Q: The target is a diguanylate cyclase from Ferrovibrio: MMPANDTPLTEWPLSALAGQAHLAPHSTGFASLVLRLRLALRRDPDPVKRSLVEQILTAAAESEQRLIDQAQRIAELEALSTTDELTGLPNRRAFESFMAADLARASRDGHGGTLAFLDLDRFKAINDRHGHAAGDAVLCQIALRLQPAARATDCLARLHGDEFVLAMPGATRDQAEVRLSELATRVEKQPLRFGDALIPVGISYGLSSYDGSTDLPTLLRDCDHAMYIRKQARRDD

The starting minibinder is: SAIELVEEIRKKLYELNSEYFEASGIDPDNITEEDKEAVKKSDMPEDIKIHFFIFFKLSDLLKELKEEAKKDQ

Computed backbone of the complex, before any changes:
């Protein structure tokens, strides 16, 4: 807790002035030097020099506080930009951050995971027939239906339009296939309600395994390709 | 010594903000009140203005320390 505004700097504990030095080693060489200056002149009775040192310390503390506040503001803005406004799911940025962290984990522990890329069947037709408000309602209801399929360690996100991803750390491709196959079946059996209309829906998905050596852009491309192939096969049936 | 420490801090602060100090045209060995006012009125970021303020006060402190050492000789 910082001292009150009317407290002279000479009464502040050194830890209050240098509290971030060891946590941010490259940002605090200046603060450390200012504290050394205070110590070097601690016995000097000259009020002019004491006033100058006090002004320098106050300005250094202000500079440090501004850096802390800026970092906090950046974190707050980043949190606001990690959620898809329509569905409340994580957005693309959140998904990419999750995957970067999970690839790093996989590199350390040797256990990979599986990524599913999901797409709504005939989403354009839903918009054309029932309007964009119906399309938005379908996206929101699909998001709600997908969420129970995601474990606490998974990441379910909406990337753009009717495209969703489900990252499943620790899941094998076979385990993921079972999970997604069951989910797709349940979605298809339950049409979505919009006003008085019952809108039939389906999802197509592609799966791609990953490990700690996997390149994220390559993983996304492979998963998208697998989804395209599955959509082709479903259409031909 | 205190003089050496103040000079070290001034140098590091100048280096940290070298682009702004060089663009300012301020002679670090002859800082004027016009220089101080110009920084205050400038469009430079506030955190940079705080660094200039510290640099000016260190320069004042250095002057005090050097005048004191001269009187003792």
């Amino acid at each position: 807790m910082m001292p009150a505004n009317d407290t002279p700097l000479t009464e502040w504990p050194l830890s209050a002035l240098a509290g971030q030095a060891h946590l941010a080693p490259h940002s605090t060489g200046f603060a450390s030097l200012v504290l050394r200056l205070r110590l070097a002149l601690r016995r000097d009775p000259d009020p002019v020099k004491r006033s100058l040192v006090e002004q320098i310390l106050t300005a250094a503390a202000e500079s440090e506080q501004r850096l802390i506040d800026q970092a906090q503001r950046i974190a707050e803005l980043e949190a606001l930009s990690t959620t898809d406004e329509l569905t409340g799911l994580p957005n693309r940025r959140a998904f990419e951050s999750f995957m970067a962290a999970d690839l790093a984990r996989a590199s350390r522990d040797g256990h990979g995971g599986t990524l599913a890329f999901l797409d709504l069947d005939r989403f354009k037709a839903i918009n054309d027939r029932h309007g964009h408000a119906a399309g938005d309602a379908v996206l929101c209801q699909i998001a709600l239906r997908l969420q129970p399929a995601a474990r606490a360690t998974d990441c379910l996100a909406r990337l753009h339009g009717d495209e969703f991803v489900l990252a499943m750390p620790g899941a094998t491709r076979d385990q993921a296939e079972v999970r997604l196959s069951e989910l797709a079946t349940r979605v298809e059996k339950q049409p979505l309600r919009f006003g008085d209309a019952l809108i039939p829906v389906g999802i197509s998905y592609g799966l791609s395994s990953y490990d700690g050596s996997t390149d994220l852009p390559t993983l996304l491309r492979d998963c998208d390709h697998a989804m395209y192939i599955r959509k082709q096969a479903r259409r031909d049936d | 010594s205190a003089i050496e420490l103040v000079e070290e801090i001034r140098k590091k602060l100048y280096e940290l903000n070298s682009e702004y100090f060089e663009a300012s045209g301020i002679d670090p060995d002859n800082i004027t009140e016009e220089d101080k006012e110009a920084v205050k009125k400038s469009d430079m970021p506030e955190d940079i203005k705080i660094h200039f303020f510290i640099f000016f006060k260190l320069s004042d402190l250095l002057k005090e320390l050097k005048e004191e050492a001269k009187k003792d000789q």

A: All structures and binding effects here are computed estimates, untested by experiment.

Q: The binder's Leu5, in its first helix, rests against target Arg36 and Leu37. How does p.Leu5Arg affect recognition of the target?

A: Predicted recognition suffers greatly, and no reliable bound arrangement emerges. Arginine probably brings a positive charge too near target Arg36 while spoiling the nonpolar contact with Leu37. The starting design remains the parent sequence, the best so far.

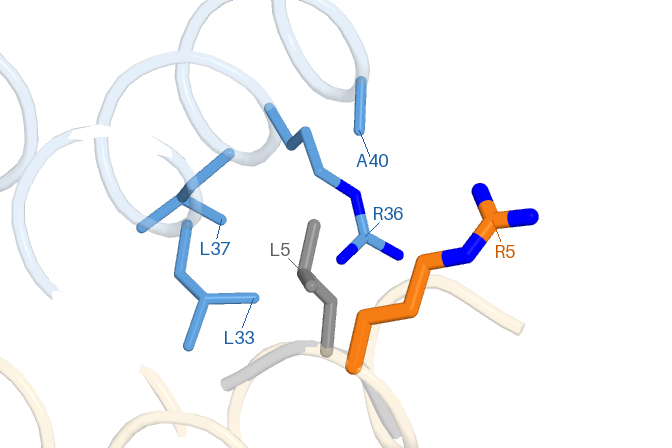
The p.Leu5Arg variant overlaid on the parent pose near target Leu33, Arg36, Leu37 and Ala40, with the old side chain gray, the new one orange and target residues blue. The close-ups each come from a single predicted structure, whose polar contacts are dashed; only those that persist from model to model count as bonds in the text.

Q: Binder Phe53, in the third helix, lies against target Ala59. How does p.Phe53Tyr compare with the parent sequence in affinity?

A: Its predicted affinity falls short, and its placement on the target becomes uncertain. The added hydroxyl may be hard to accommodate at a nonpolar contact, though that is conjecture. Phe53 stays.

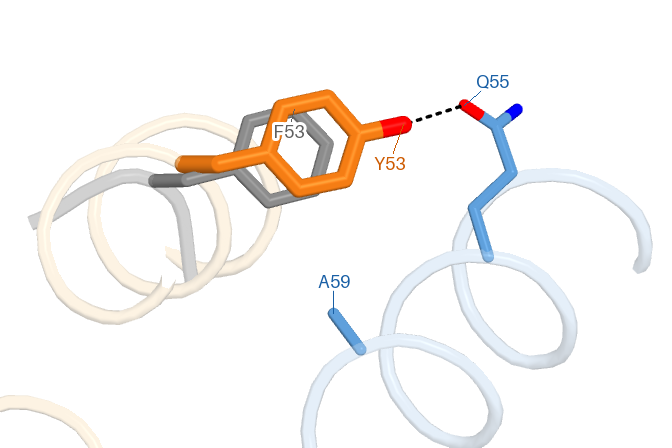
The p.Phe53Tyr replacement beside target Gln55 and Ala59.

Q: Leu58, on the same binder helix, packs against target Ile56. Judge p.Leu58Ala: does binding drop?

A: No, predicted binding climbs. Alanine only grazes Ile56, but binder Ile9 now reaches target Val34, and binder Lys12 reaches target Phe30. Removing bulk may let the first helix settle more closely against the target. This variant becomes the parent sequence.

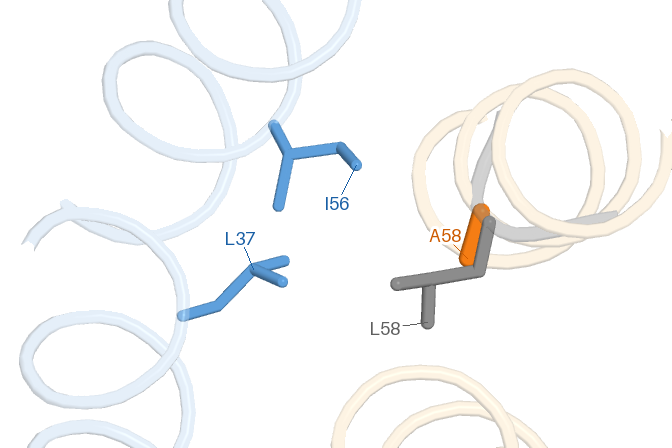
The p.Leu58Ala replacement with target Leu37 and Ile56.

Q: Binder Glu64, further along the third helix, touches target Val48 and Lys49 and sits near Asp46. What does p.Glu64Ile do to recognition?

A: Recognition is predicted to improve. Isoleucine lies against target Lys49, whose side chain has a long nonpolar stretch. The gain plausibly comes from removing a negative charge beside target Asp46, even though binder Glu68 now sits near that aspartate. The parent sequence now carries p.Leu58Ala + p.Glu64Ile.

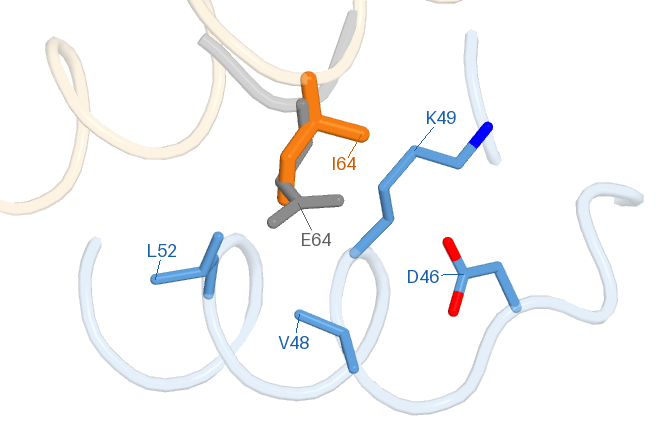
The p.Glu64Ile replacement among target Asp46, Val48, Lys49 and Leu52.

Q: Binder Ile54 sits against target Phe30, Ala59 and Ala60. How does the affinity of p.Ile54Met compare with that of the parent sequence?

A: The two match closely in predicted affinity. Methionine covers the same target residues, while binder Leu61 loses touch with target Leu37 and Leu41. Either nonpolar side chain seems to suit this patch, and Ile54 is kept.

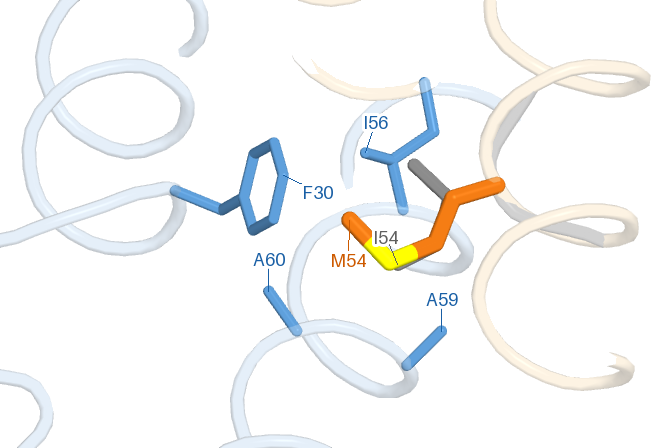
The p.Ile54Met replacement by target Phe30, Ile56, Ala59 and Ala60, with the old binder overlaid on the new pose.

Q: Glu19, in the binder's first helix, has no lasting contact with the target. Does binding drop with p.Glu19Gln?

A: No, it holds steady in the prediction. Glutamine finds no stable partner either, so the charge here probably matters little to the target. The replacement is not kept.

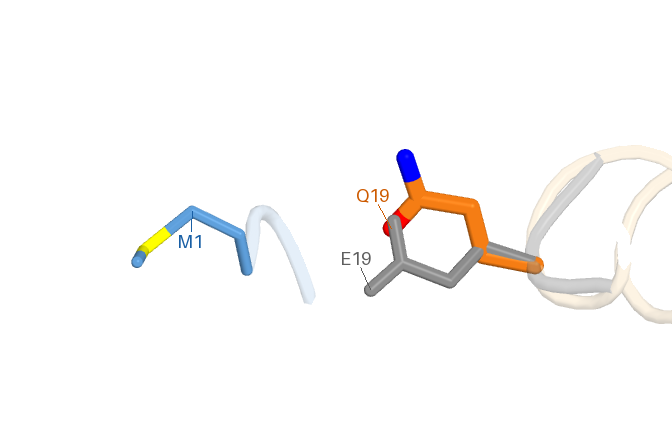
The p.Glu19Gln replacement near target Met1, with the old binder overlaid on the new pose.

Q: Binder Asp47, in the third helix, forms a salt bridge with target Arg66 and a hydrogen bond to Gln70. What is the effect of p.Asp47Gln on recognition?

A: Predicted recognition looks essentially the same. Glutamine gives up those partners, instead hydrogen bonding to the side chain and backbone of target Ser63 and leaning on Ser63 and Leu67. One set of interactions apparently compensates for the other. Asp47 stays.

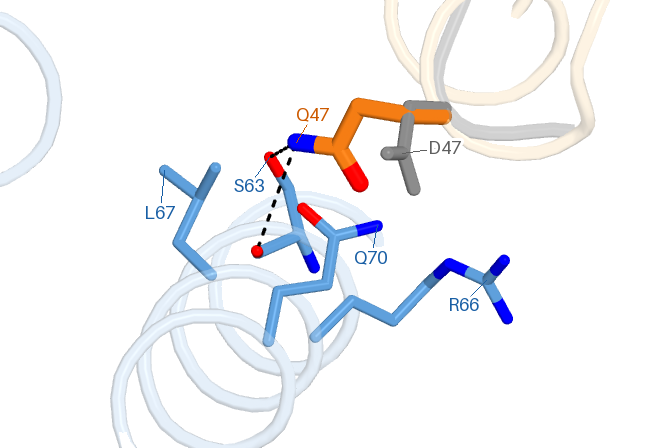
The p.Asp47Gln replacement with target Ser63, Arg66, Leu67 and Gln70.

Q: Glu22, in the binder's first helix, makes no consistent target contact. Where does p.Glu22Ile stand in affinity against the parent sequence?

A: Its computed affinity is about level. Isoleucine also stays clear of the target, and a hydrophobic group presumably adds little with nothing to bury against. Glu22 is retained.

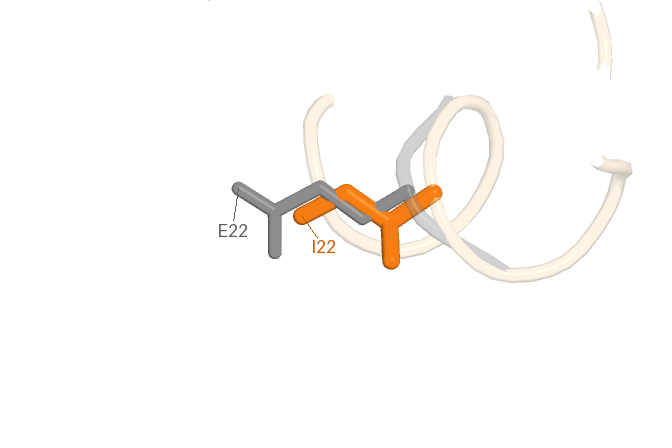
The p.Glu22Ile replacement, with no target residue close enough to show.

Q: Asp43 lies in a binder loop, without a regular partner on the target. Judge p.Asp43Gly: does binding weaken?

A: No, modelled binding is about unchanged. Glycine makes no lasting contact either, and any flexibility it adds seems not to disturb the interface. The parent sequence keeps Asp43.

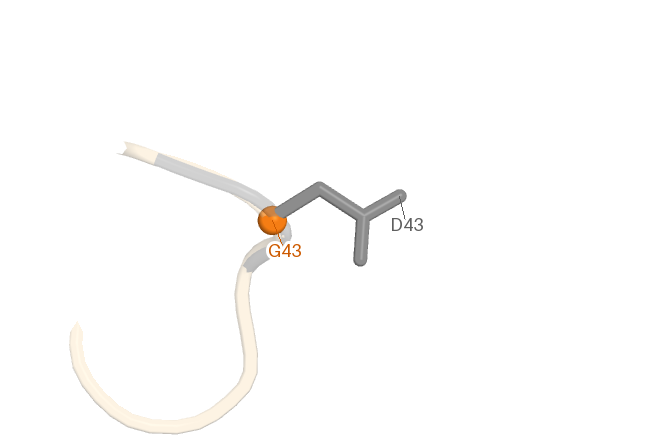
The p.Asp43Gly replacement, with no target residue nearby.

Q: Back at binder Leu5, which contacts target Arg36 and Leu37, how does p.Leu5Ile affect recognition?

A: Recognition is expected to be much the same, and isoleucine keeps both partners. Taken with the arginine trial, this suggests that the site needs a nonpolar side chain but is relaxed about its branching. Leu5 stays.

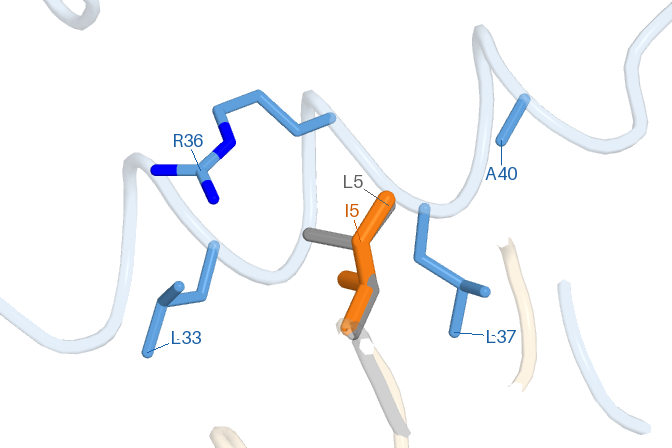
The p.Leu5Ile replacement beside target Leu33, Arg36, Leu37 and Ala40.

Q: Met44, in a binder loop, does not steadily touch the target. How does p.Met44Phe compare with the parent sequence?

A: It is a close match in predicted affinity. The ring gains no persistent contact, probably because it lies too far from the target. Met44 is retained.

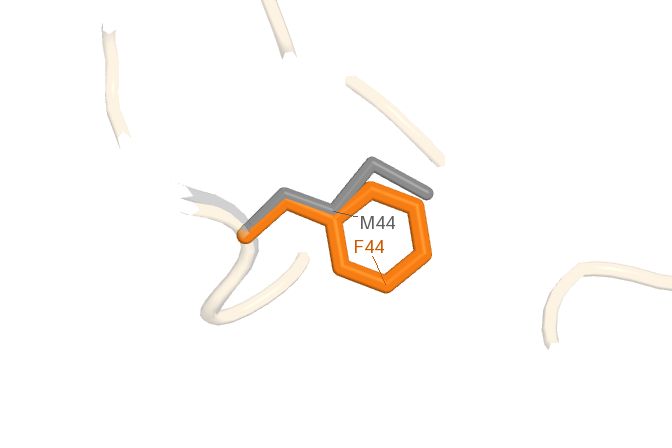
The p.Met44Phe replacement, with no target residue in drawing range.

Q: Leu61, in the binder's third helix, nestles among target Leu37, Leu41, Lys49 and Leu52. Does p.Leu61Arg lower binding?

A: Yes, predicted binding drops sharply, and the binder has no dependable position on the target. Arginine would push a charge into a leucine-lined patch, next to the already positive Lys49, which is likely to be costly. Leu61 stays.

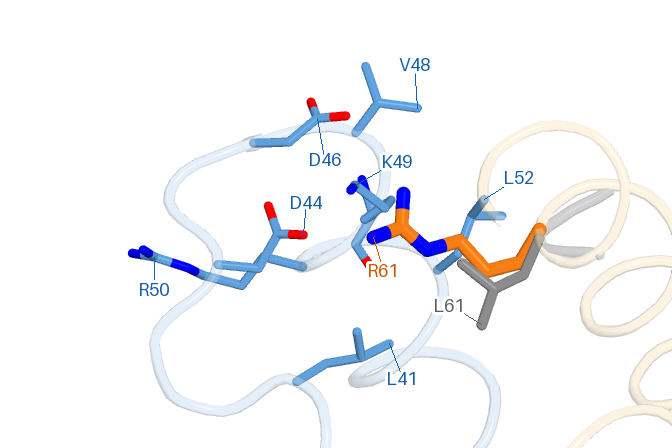
The p.Leu61Arg variant overlaid on the parent pose near target Leu41, Asp46, Val48, Lys49 and Leu52.

Q: Ala2, at the start of the binder's first helix, touches target Leu41. What does p.Ala2Phe mean for recognition?

A: Recognition suffers in the prediction. The ring touches target Ala40 as well as Leu41, binder Leu5 gains target Leu33, and binder Ile54 gains target Ile56. These added contacts do not explain the decline, though the bulky ring might strain the fit. Ala2 is kept.

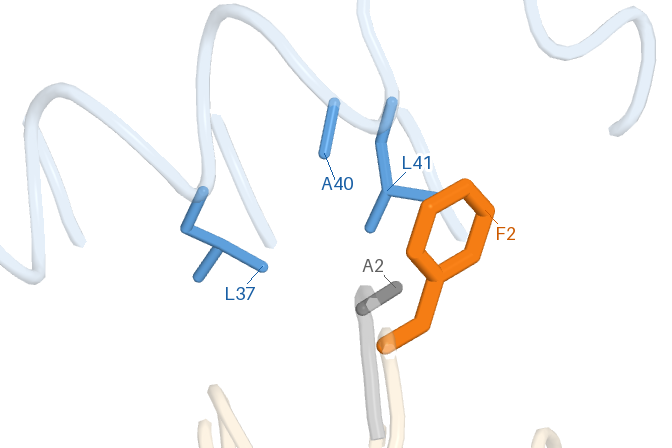
The p.Ala2Phe replacement with target Leu37, Ala40 and Leu41.

Q: Binder Ile64 rests on target Lys49. How does p.Ile64Leu fare in affinity against the parent sequence?

A: The predicted affinities are similar. Leucine touches target Val48 as well as Lys49, with no clear benefit. That fits the idea that shedding the glutamate's charge matters more here than the exact nonpolar shape. Ile64 stays.

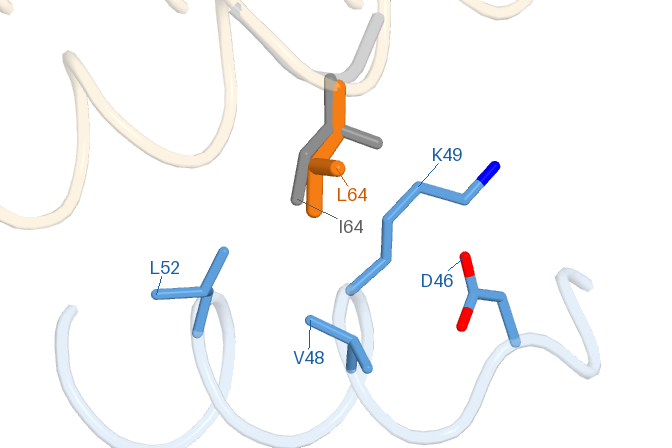
The p.Ile64Leu replacement among target Asp46, Val48, Lys49 and Leu52.

Q: His51, in the binder's third helix, lies against target Phe30 and hydrogen bonds to Ser63. Judge p.His51Asn: does binding fall?

A: No, computed binding holds steady. Asparagine loses Phe30 and only brushes Ser63, while binder Ile9 picks up a contact with Phe30. That may offset the loss, or the histidine's contacts may contribute little. His51 remains.

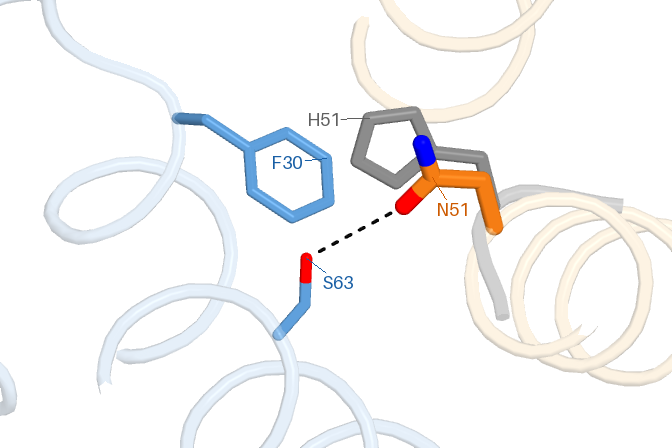
The p.His51Asn replacement beside target Phe30 and Ser63.

Q: Leu13, in the binder's first helix, also meets target Phe30. How does p.Leu13Ile change recognition?

A: Modelled recognition is essentially unchanged. Isoleucine still lies against Phe30, presumably offering the ring a comparable hydrocarbon surface. Leu13 is kept.

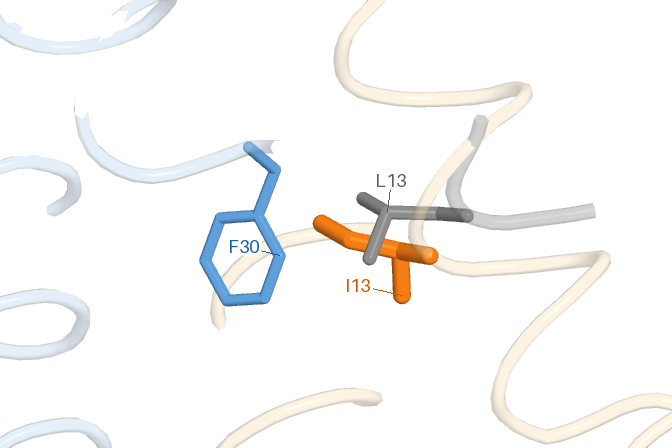
The p.Leu13Ile replacement next to target Phe30.

Q: With binder Leu13 still against target Phe30, how does p.Leu13Arg compare with the parent sequence in affinity?

A: It matches closely in the prediction. Arginine keeps the Phe30 contact, and binder Ile9 joins it there. The position may be open enough for arginine's hydrocarbon stem to touch the ring while its charge stays in water, unlike positions 5 and 61. The replacement is not carried forward.

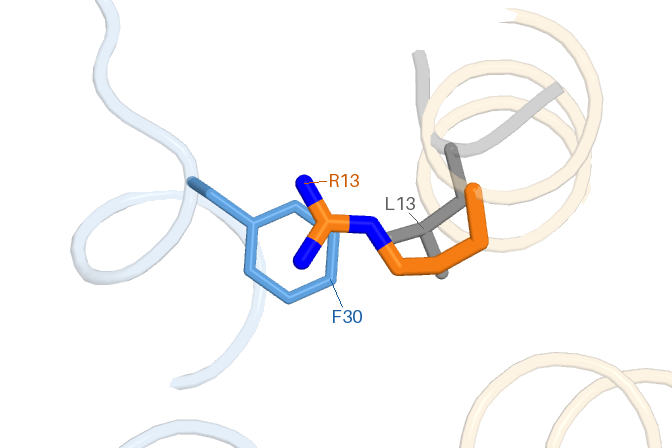
The p.Leu13Arg replacement next to target Phe30.

Q: Which design is best overall?

A: The one carrying p.Leu58Ala + p.Glu64Ile, which is predicted to bind far better than the starting design and has a confidently modelled interface.

Its sequence is: SAIELVEEIRKKLYELNSEYFEASGIDPDNITEEDKEAVKKSDMPEDIKIHFFIFFKASDLLKILKEEAKKDQ

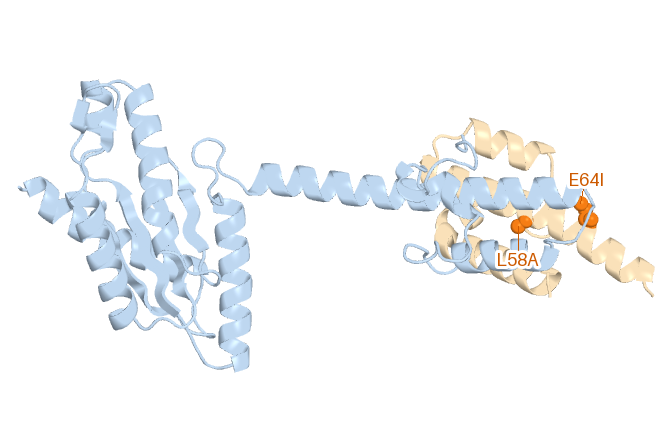
The whole final complex, with the target pale blue, the binder pale orange and the side chains from p.Leu58Ala + p.Glu64Ile as orange spheres.

Q: What does this target want from a binder?

A: The predictions favor nonpolar side chains from the binder's first and third helices covering target Phe30, Leu33, Leu37, Leu41, Leu52, Ile56 and Ala59. On the binder, that means leucine at 61, leucine or isoleucine at 5, isoleucine or methionine at 54, and phenylalanine at 53. Binder Ile9 and Lys57 also sit in the interface, the latter hydrogen bonding to target Gln55, but neither is varied in these trials.

Small alanine is favored at binder positions 2 and 58, and isoleucine or leucine at 64, near target Asp46 and Lys49. Positions 13, 47 and 51 touch the target yet tolerate the alternatives tried, while the replacements at 19, 22, 43 and 44 make little difference. The predictions argue against arginine at 5 or 61, tyrosine at 53, a bulky ring at 2 and a negative charge at 64.